# Mutating a nanobody against a DUF1491 domain-containing protein

A surface that mixes nonpolar and charged groups poses a chemical problem: a binder must cover the former without stripping water from the latter and leaving them unpaired. The target here, a DUF1491 domain-containing protein from Hyphomicrobiales, presented such a surface across helices, strands and loops. The binder was a nanobody of 119 residues. All structures and changes in binding described here were predicted, not measured.

Target sequence: MRLTSEFWVSALVRRINGSGAFAALSNKGAVEAGAIFIKFRNADGSYDLFGPAPQMVYDQTKPDERLFTALKAGVAEMEINDDLEKQKRWDRDLWIVEIEDYRGDRSELFPVAKEI

Starting nanobody: QVQLQESGGGLVQAGGSLRLSCAASGFTFLIMYEGWYRQAPGKEREFVAAINMNGGTNYADSVKGRFTISRDNAKNTVYLQMNSLKPEDTAVYYCAALALRDLILEEYWGQGTQVTVSS

A model of the two together, with the target as the first chain:
């Protein structure tokens, strides 16, 4: 019963834009199950990058959850863009969502795995 | 020490099959992708197939439907099953990984294994 990547991304973009912040797709991926990456601009102008969490960290009682892991935090946009270009060479079907000016509770937008 | 070790290359007639293996060791950090690139003489290295941390797979258009990538996590080994081989598949095949070490995304490469498809 997992939402398709396209539906999940579309719902996220709609929710953020409806809140007065900005979200857009900078890459459209595979409709059904394309991996979703999130580029999040922080208040200080730095960026965070999130990607799909490794399967072993998923909660077995919530098998349909799309769980994310932080891959980069507090870095320049160019570093994020370079990483995503590297990843697109390995996976042309990935989605990239860009989020700016969101000041609400980010954990309500997309869940992030507990890191260390 | 990070190592990627390929095996399974060789000579095969067109229409035949080969299975490449890549054993990975020494990765104590997150591997984003494992997969295969290939390089024919006089050409640039090109993407063939990859498998991500969640088991999702991607293929170059030129190999879709003929090649299958899979992973055995217990053995830390990735396989490339190559069916319906064509002379244009002749190349050195490199096992490769893209991994996140200390917040730096780095590519890791094996030494390569030759695949030759005769007509």
């Amino acid at each position: 019963m997992r939402l398709t990547s396209e539906f999940w991304v579309s719902a996220l973009v709609r929710r953020i834009n409806g809140s007065g912040a900005f979200a857009a797709l900078s890459n459209k991926g595979a409709v059904e199950a394309g991996a979703i990456f999130i580029k999040f601009r922080n208040a200080d102008g730095s960026y965070d990058l999130f990607g799909p969490a490794p399967q072993m960290v998923y909660d077995q009682t919530k098998p349909d959850e799309r769980l994310f892991t932080a891959l980069k935090a507090g870095v320049a946009e160019m570093e994020i863009n370079d990483d995503l270009e590297k990843q697109k060479r390995w996976d042309r079907d990935l989605w990239i969502v860009e989020i700016e000016d969101y000041r609400g509770d980010r954990s309500e937008l997309f869940p992030v795995a507990k890191e260390i | 020490q990070v190592q990627l070790q390929e095996s399974g290359g060789g000579l095969v007639q067109a229409g035949g099959s080969l299975r490449l293996s890549c054993a990975a060791s020494g990765f104590t950090f997150l591997i984003m992708y494992e997969g295969w690139y290939r390089q024919a003489p006089g050409k640039e290295r090109e993407f063939v197939a990859a498998i991500n941390m969640n088991g999702g797979t991607n293929y170059a258009d030129s190999v879709k439907g003929r090649f299958t990538i899979s992973r055995d996590n217990a053995k830390n080994t990735v396989y490339l099953q190559m069916n319906s081989l064509k002379p244009e598949d002749t190349a050195v095949y490199y096992c490769a990984a893209l991994a996140l070490r200390d917040l730096i995304l780095e590519e890791y490469w094996g030494q390569g294994t030759q695949v030759t498809v005769s007509s």

Numbering runs sequentially along each chain and follows no antibody scheme. Each mutant was made from, and compared with, the parent sequence, meaning the best design up to that point.

## N54Q + L103E

The binder's Asn54, in CDR2, hydrogen-bonded to the backbone of target Ala53, while Leu103, in CDR3, bonded through its own backbone to target Lys72. In this binder, N54Q + L103E was predicted to boost binding, and the mutant became the parent sequence.

Both hydrogen bonds survived. In addition, Gln54 lay against target Pro52 and Glu103 against target Lys72, although binder Asn58 eased away from target Asp91. The longer amide or the acid beside a lysine could have helped, but the comparison did not separate them.

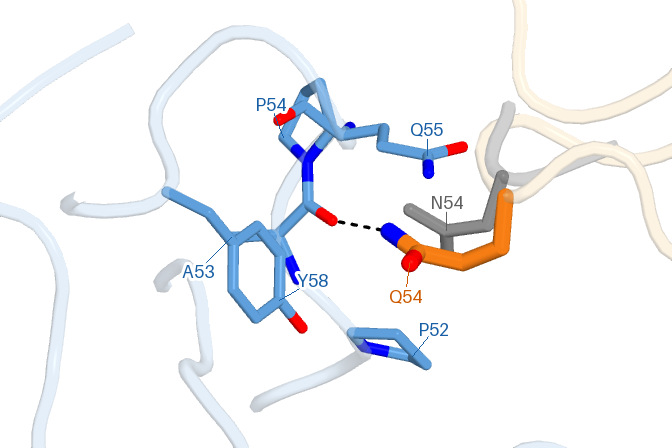
N54Q, with the old side chain gray, the new one orange, and target Pro52, Ala53, Pro54, Gln55 and Tyr58 blue. In every panel, a dashed line is a polar contact in that particular model; some don't hold up in repeat predictions, and the text doesn't count them.

## E103G

The binder's Glu103 rested against target Lys72 and bonded to it through the backbone. Carrying E103G, the binder was expected to attach with about equal firmness, so the parent sequence was retained.

Glycine gave up the packing but kept the hydrogen bond, which needs no side chain. The glutamate side chain therefore seemed to contribute little.

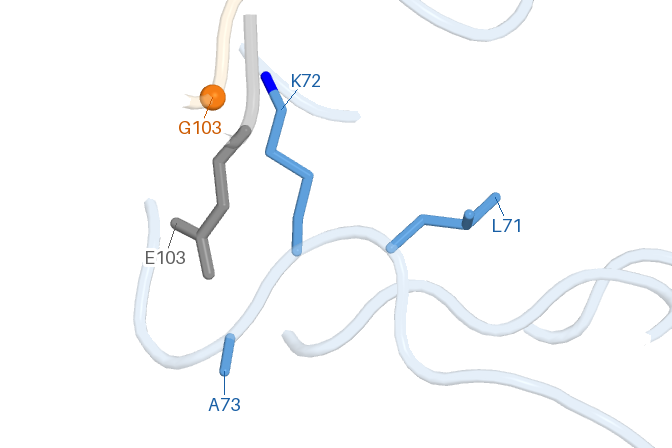
E103G beside target Leu71, Lys72 and Ala73.

## N58D

Asn58, in the binder's CDR2, only grazed the target stretch from Trp90 to Asp93. The thing to know about N58D was that it weakened the modelled interaction, and it was set aside.

Asp58 formed a salt bridge with target Arg92 and a hydrogen bond to that residue's backbone, but it also lay near target Asp91 and Asp93. Repulsion from these acids probably outweighed the new attraction. An added charge has to be judged against all its neighbors.

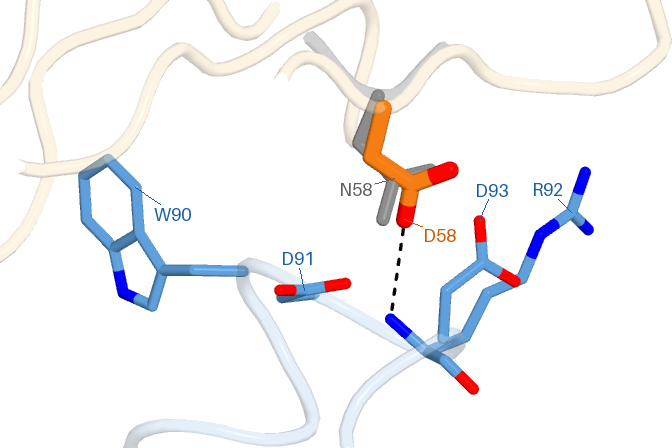
N58D beside target Trp90, Asp91, Arg92 and Asp93.

## E103W + E107L

In CDR3, Glu103 touched target Lys72, while Glu107 made a salt bridge with target Arg89 and a hydrogen bond to target Trp90. With E103W + E107L in place for comparison, the parent sequence remained by far the better predicted binder.

Trp103 covered target Leu71 and Lys72, and both Leu107 and binder Ala50 met target Trp90. However, the polar links of Glu107 vanished, as did the bond from the backbone of binder Leu105 to target Lys86. The added packing plausibly failed to repay those losses, though the bulky tryptophan may have carried its own cost.

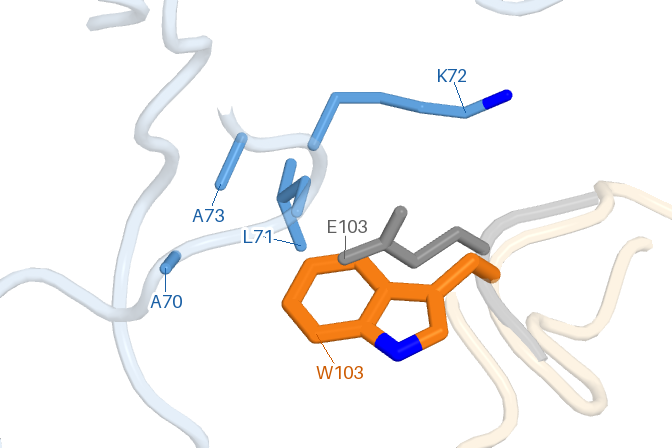
E103W beside target Ala70, Leu71, Lys72 and Ala73.

## Y33L

Tyr33, in the binder's CDR1, lay against target Gln87, Trp90 and Asp91 and hydrogen-bonded to Gln87. The Y33L mutant was predicted to show far weaker binding than the parent sequence and was dropped.

Of those partners, Leu33 reached only Trp90. New contacts from binder Asn58 to target Asp93 and from binder Leu105 to target Lys86 did not compensate. Tyrosine offers a broad ring tipped with a hydroxyl, a combination that presumably suited this partly polar patch.

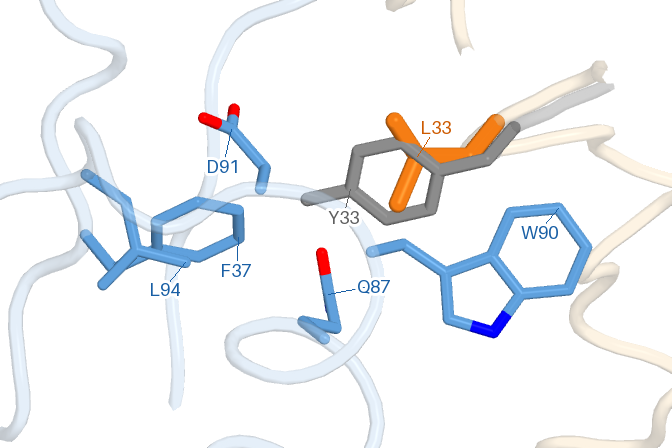
Y33L among target Phe37, Gln87, Trp90, Asp91 and Leu94.

## Y33Q + L105H

The binder's Tyr33 spanned target Gln87, Trp90 and Asp91, and its Leu105, in CDR3, touched target Asp83 while bonding through the backbone to target Lys86. Y33Q + L105H was evaluated for its effect on binding, and the computed verdict was strongly unfavorable.

Gln33 kept a hydrogen bond to Gln87 but packed only against Trp90. His105 preserved the leucine's contacts and added hydrogen bonds to target Asp83 and Gln87. Such bonds often gain little, because they replace bonds to water. Losing the tyrosine ring was a plausible cause, but the histidine could have shared responsibility.

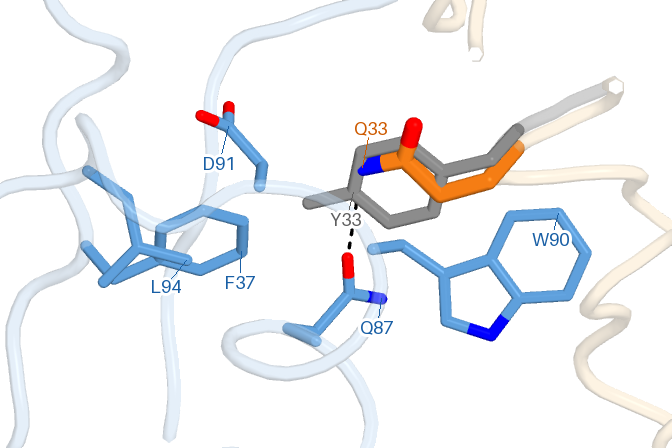
Y33Q among target Phe37, Gln87, Trp90, Asp91 and Leu94.

## A97L

Ala97, in the binder's CDR3, had only marginal contact with target Trp90. In this binder, A97L did not appreciably alter predicted binding, and it was not carried forward.

Leu97 engaged the tryptophan no better, although binder Leu105 gained contact with target Lys86. The extra bulk apparently lay outside the interface.

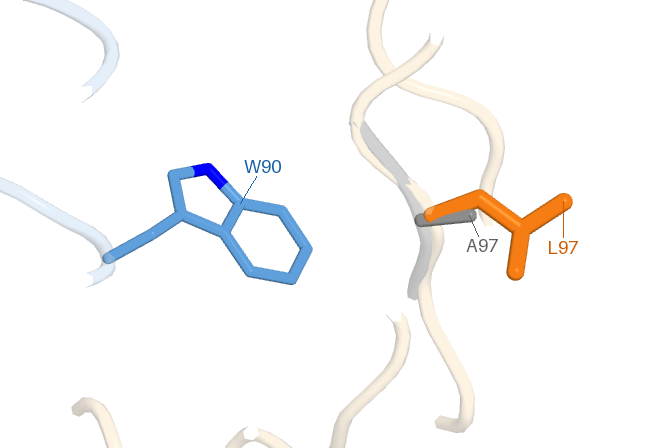
A97L with target Trp90.

## G35A

Gly35, in the binder's CDR1, also lay just within reach of target Trp90. Carrying G35A, the binder was expected to attach less firmly, so glycine stayed.

The new methyl group touched Trp90, and binder Leu105 met target Lys86, but binder Glu107 lost its hydrogen bond to the tryptophan. Even this small addition may have disturbed the seating of the indole ring.

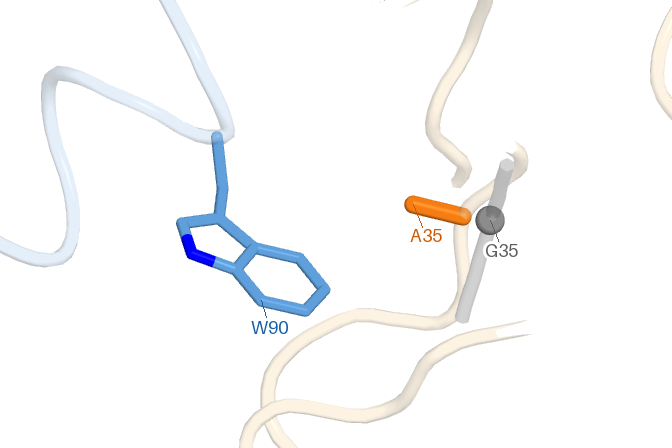
G35A with target Trp90.

## Y33M + E103V

Here the binder's Tyr33, which contacted target Gln87, Trp90 and Asp91, was replaced together with Glu103, the neighbor of target Lys72. The point to note about Y33M + E103V was that it greatly weakened the predicted interaction.

Val103 reproduced the glutamate's contacts, and binder Leu105 gained packing against target Lys86. Met33, however, retained only Trp90. The contacts pointed to a flexible thioether being a poor substitute for the phenol, although neither mutation was tested alone.

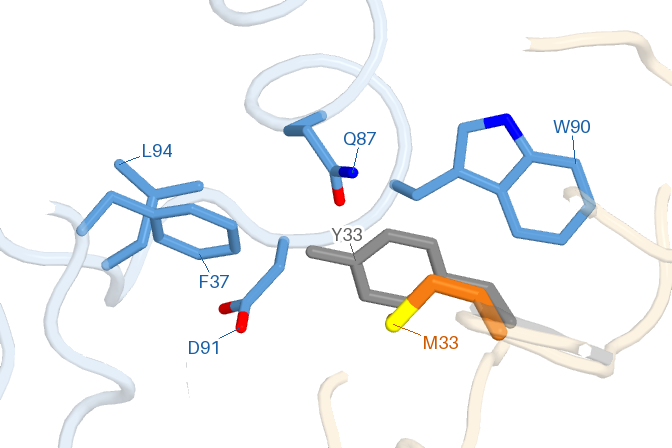
Y33M among target Phe37, Gln87, Trp90, Asp91 and Leu94.

## Y33L + Q54N

The binder's Gln54 touched target Pro52 and bonded to the backbone of target Ala53, while Tyr33 occupied the patch around target Gln87. Set against Y33L + Q54N, the parent sequence was computed to be much the better binder.

The mutant could not be placed reliably on the target, so its contacts offered no explanation. Y33L alone had been very costly and could have accounted for the result.

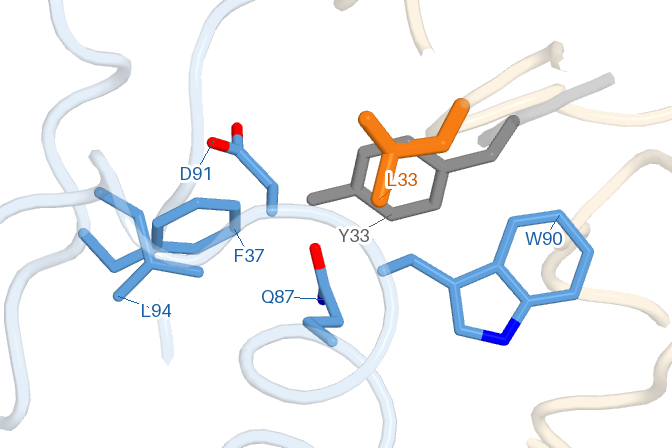
Y33L in the double mutant, with target Phe37, Gln87, Trp90, Asp91 and Leu94.

## N58I + E103G

The binder's Asn58 skirted target Trp90 through Asp93, and its Glu103 lay against target Lys72. The N58I + E103G mutant was predicted to show stronger binding than the parent sequence, which it replaced.

Ile58 packed against target Asp91, and Gly103 kept the backbone bond. Elsewhere, binder Tyr37 bonded to the backbone of target Arg89, while binder Ala50 and Leu105 met target Trp90 and Lys86, respectively. Because E103G alone had been neutral in the same parent, N58I was the likely source of the gain. Isoleucine presumably filled space beside the acidic residues without the repulsion that aspartate brought.

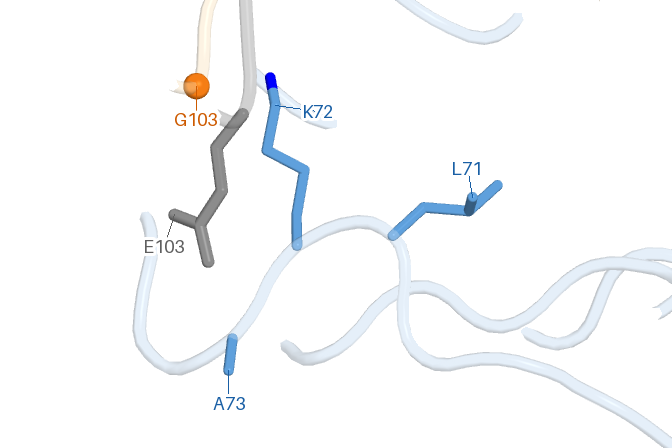
E103G in the double mutant, beside target Leu71, Lys72 and Ala73.

## A50E + L105Y

Ala50, in the binder's CDR2, now touched target Trp90, and Leu105 lay along target Asp83 and Lys86. A50E + L105Y was evaluated for its effect on binding, and the prediction was strongly unfavorable.

No dependable model of the complex emerged. A carboxylate forced against the indole, or a large ring crowding the target helix, could have been responsible, but both ideas remained conjecture.

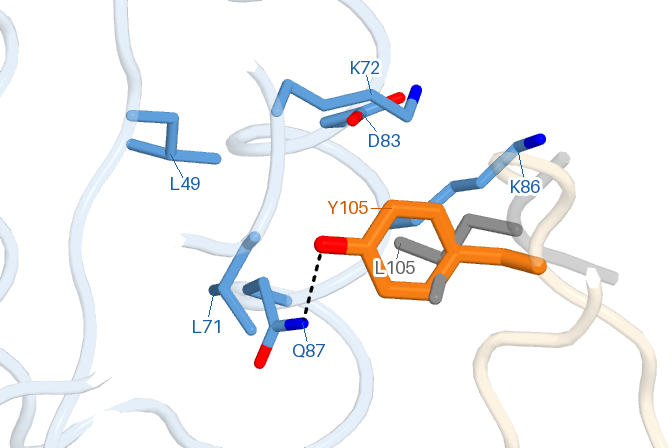
L105Y with target Leu71, Lys72, Asp83, Lys86 and Gln87.

## L30I + Q54N

Leu30, in the binder's CDR1, brushed target Pro54, Leu71 and Ile116. In this parent, binder Gln54 lay against target Pro52 and Tyr58 and hydrogen-bonded to the latter. In this binder, L30I + Q54N sharply reduced predicted binding.

Ile30 made no consistent contact, and Asn54 kept only Pro52. Binder Tyr37 also lost its bond to target Arg89, while binder Met32 gained contact with target Phe37. Asparagine, one methylene shorter than glutamine, may have lacked the necessary reach, but an effect of the branched isoleucine on CDR1 could not be excluded.

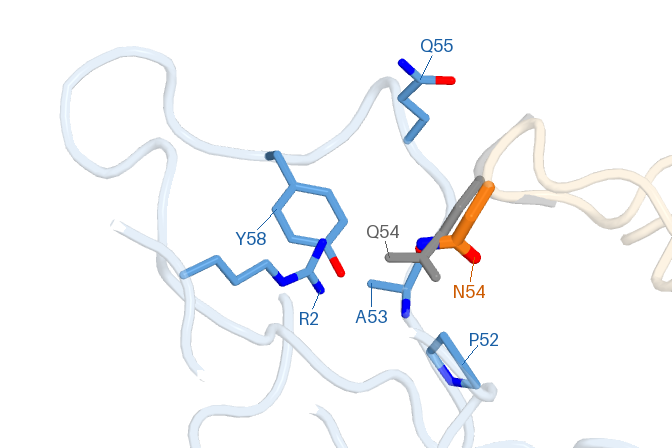
Q54N with target Arg2, Pro52, Ala53, Gln55 and Tyr58.

## G35K

The binder's Gly35, having no side chain, scarcely met target Trp90. Carrying G35K, the binder was expected to attach far less firmly.

Its position on the target was too uncertain for contacts to be read. Taken with G35A, the result suggested that there was little room here, least of all for a long, charged side chain.

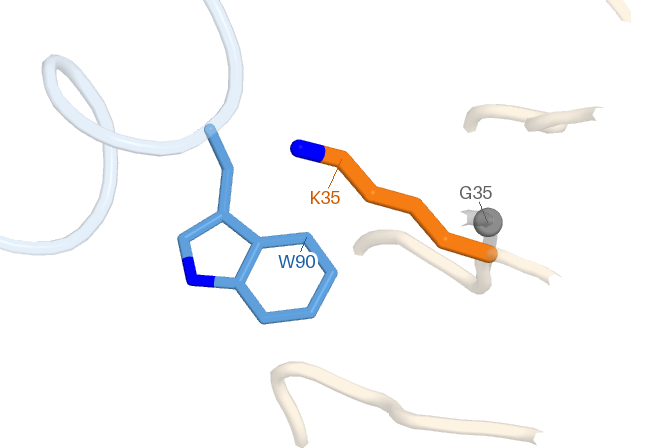
G35K with target Trp90.

## M32L

Met32, in the binder's CDR1, rested on Leu71 in a target strand. The thing to know about M32L was that it strengthened the modelled interaction, and this mutant became the parent sequence.

Leu32 packed instead against target Gln87, a helix residue also held by binder Tyr33. Leucine may have fitted this spot better, and it has less flexibility to lose on binding than methionine.

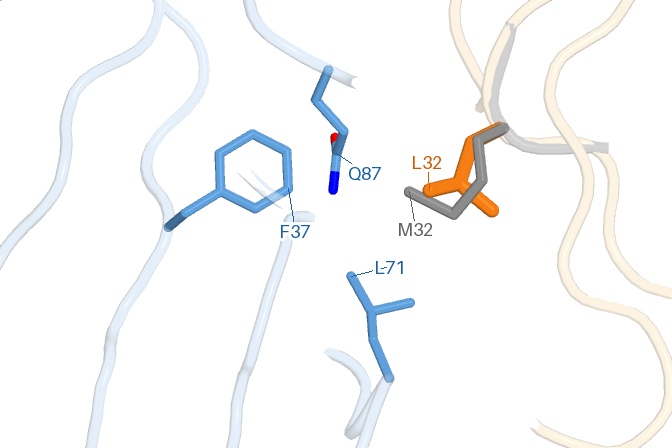
M32L with target Phe37, Leu71 and Gln87.

## A97L + L100E

In the binder's CDR3, Ala97 lay at the fringe of target Trp90, and Leu100 covered target Leu71. Set against A97L + L100E, the parent sequence was by far the better predicted binder.

Leu97 remained peripheral, Glu100 found no lasting partner, and binder Leu98 lost contact with target Lys86. Since A97L had been neutral, albeit in an earlier parent, L100E was the likelier cause. It exchanged a nonpolar pairing of leucines for a charge that prefers water.

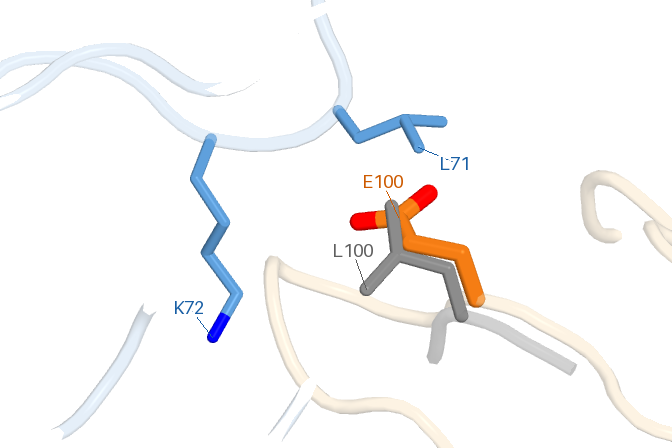
L100E beside target Leu71 and Lys72.

## M32L + N54Q + N58I + L103G

The best design of the series differed from the start by these four mutations. It was predicted to bind far better than the starting nanobody, and its interface was modelled with confidence.

Final sequence: QVQLQESGGGLVQAGGSLRLSCAASGFTFLILYEGWYRQAPGKEREFVAAINMQGGTIYADSVKGRFTISRDNAKNTVYLQMNSLKPEDTAVYYCAALALRDGILEEYWGQGTQVTVSS

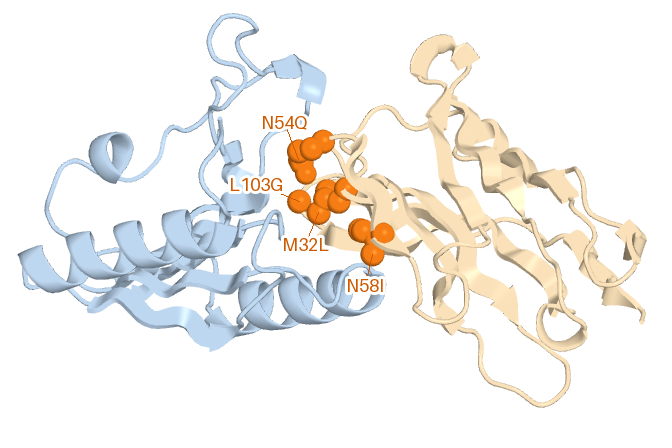
The final complex, with the target pale blue, the binder pale orange, and side chains that differ from the start as orange spheres.

## What the predictions favored

The modelled interface centered on target Trp90 and its helix. Binder Tyr33, Tyr37, Phe47, Ala50, Ala96 and Leu98 surrounded the indole with aromatic and aliphatic groups. Binder Glu107 hydrogen-bonded to it and paired with target Arg89, while binder Leu105 lay along target Asp83 and Lys86. The predictions favored tyrosine at binder position 33, for both packing and hydrogen bonding, and glycine at 35, apparently to leave room.

Around this core, they favored branched nonpolar side chains on the binder: Leu32 against target Gln87, Ile58 against target Asp91 and probably Leu100 against target Leu71. Glutamine at 54 appeared to suit the target's Pro52 and Ala53, although positions 54, 105 and 107 were changed only alongside others. Position 103 seemed to need just its backbone, and 97 accepted alanine or leucine.

The predictions argued against replacing the binder's Tyr33, adding a side chain at 35, or placing an acid at 58 and probably at 100. They also advised caution with charge at 50, rings at 105 and loss of the acid at 107. New contacts did not reliably improve predicted binding, particularly when they came at the expense of those around target Trp90.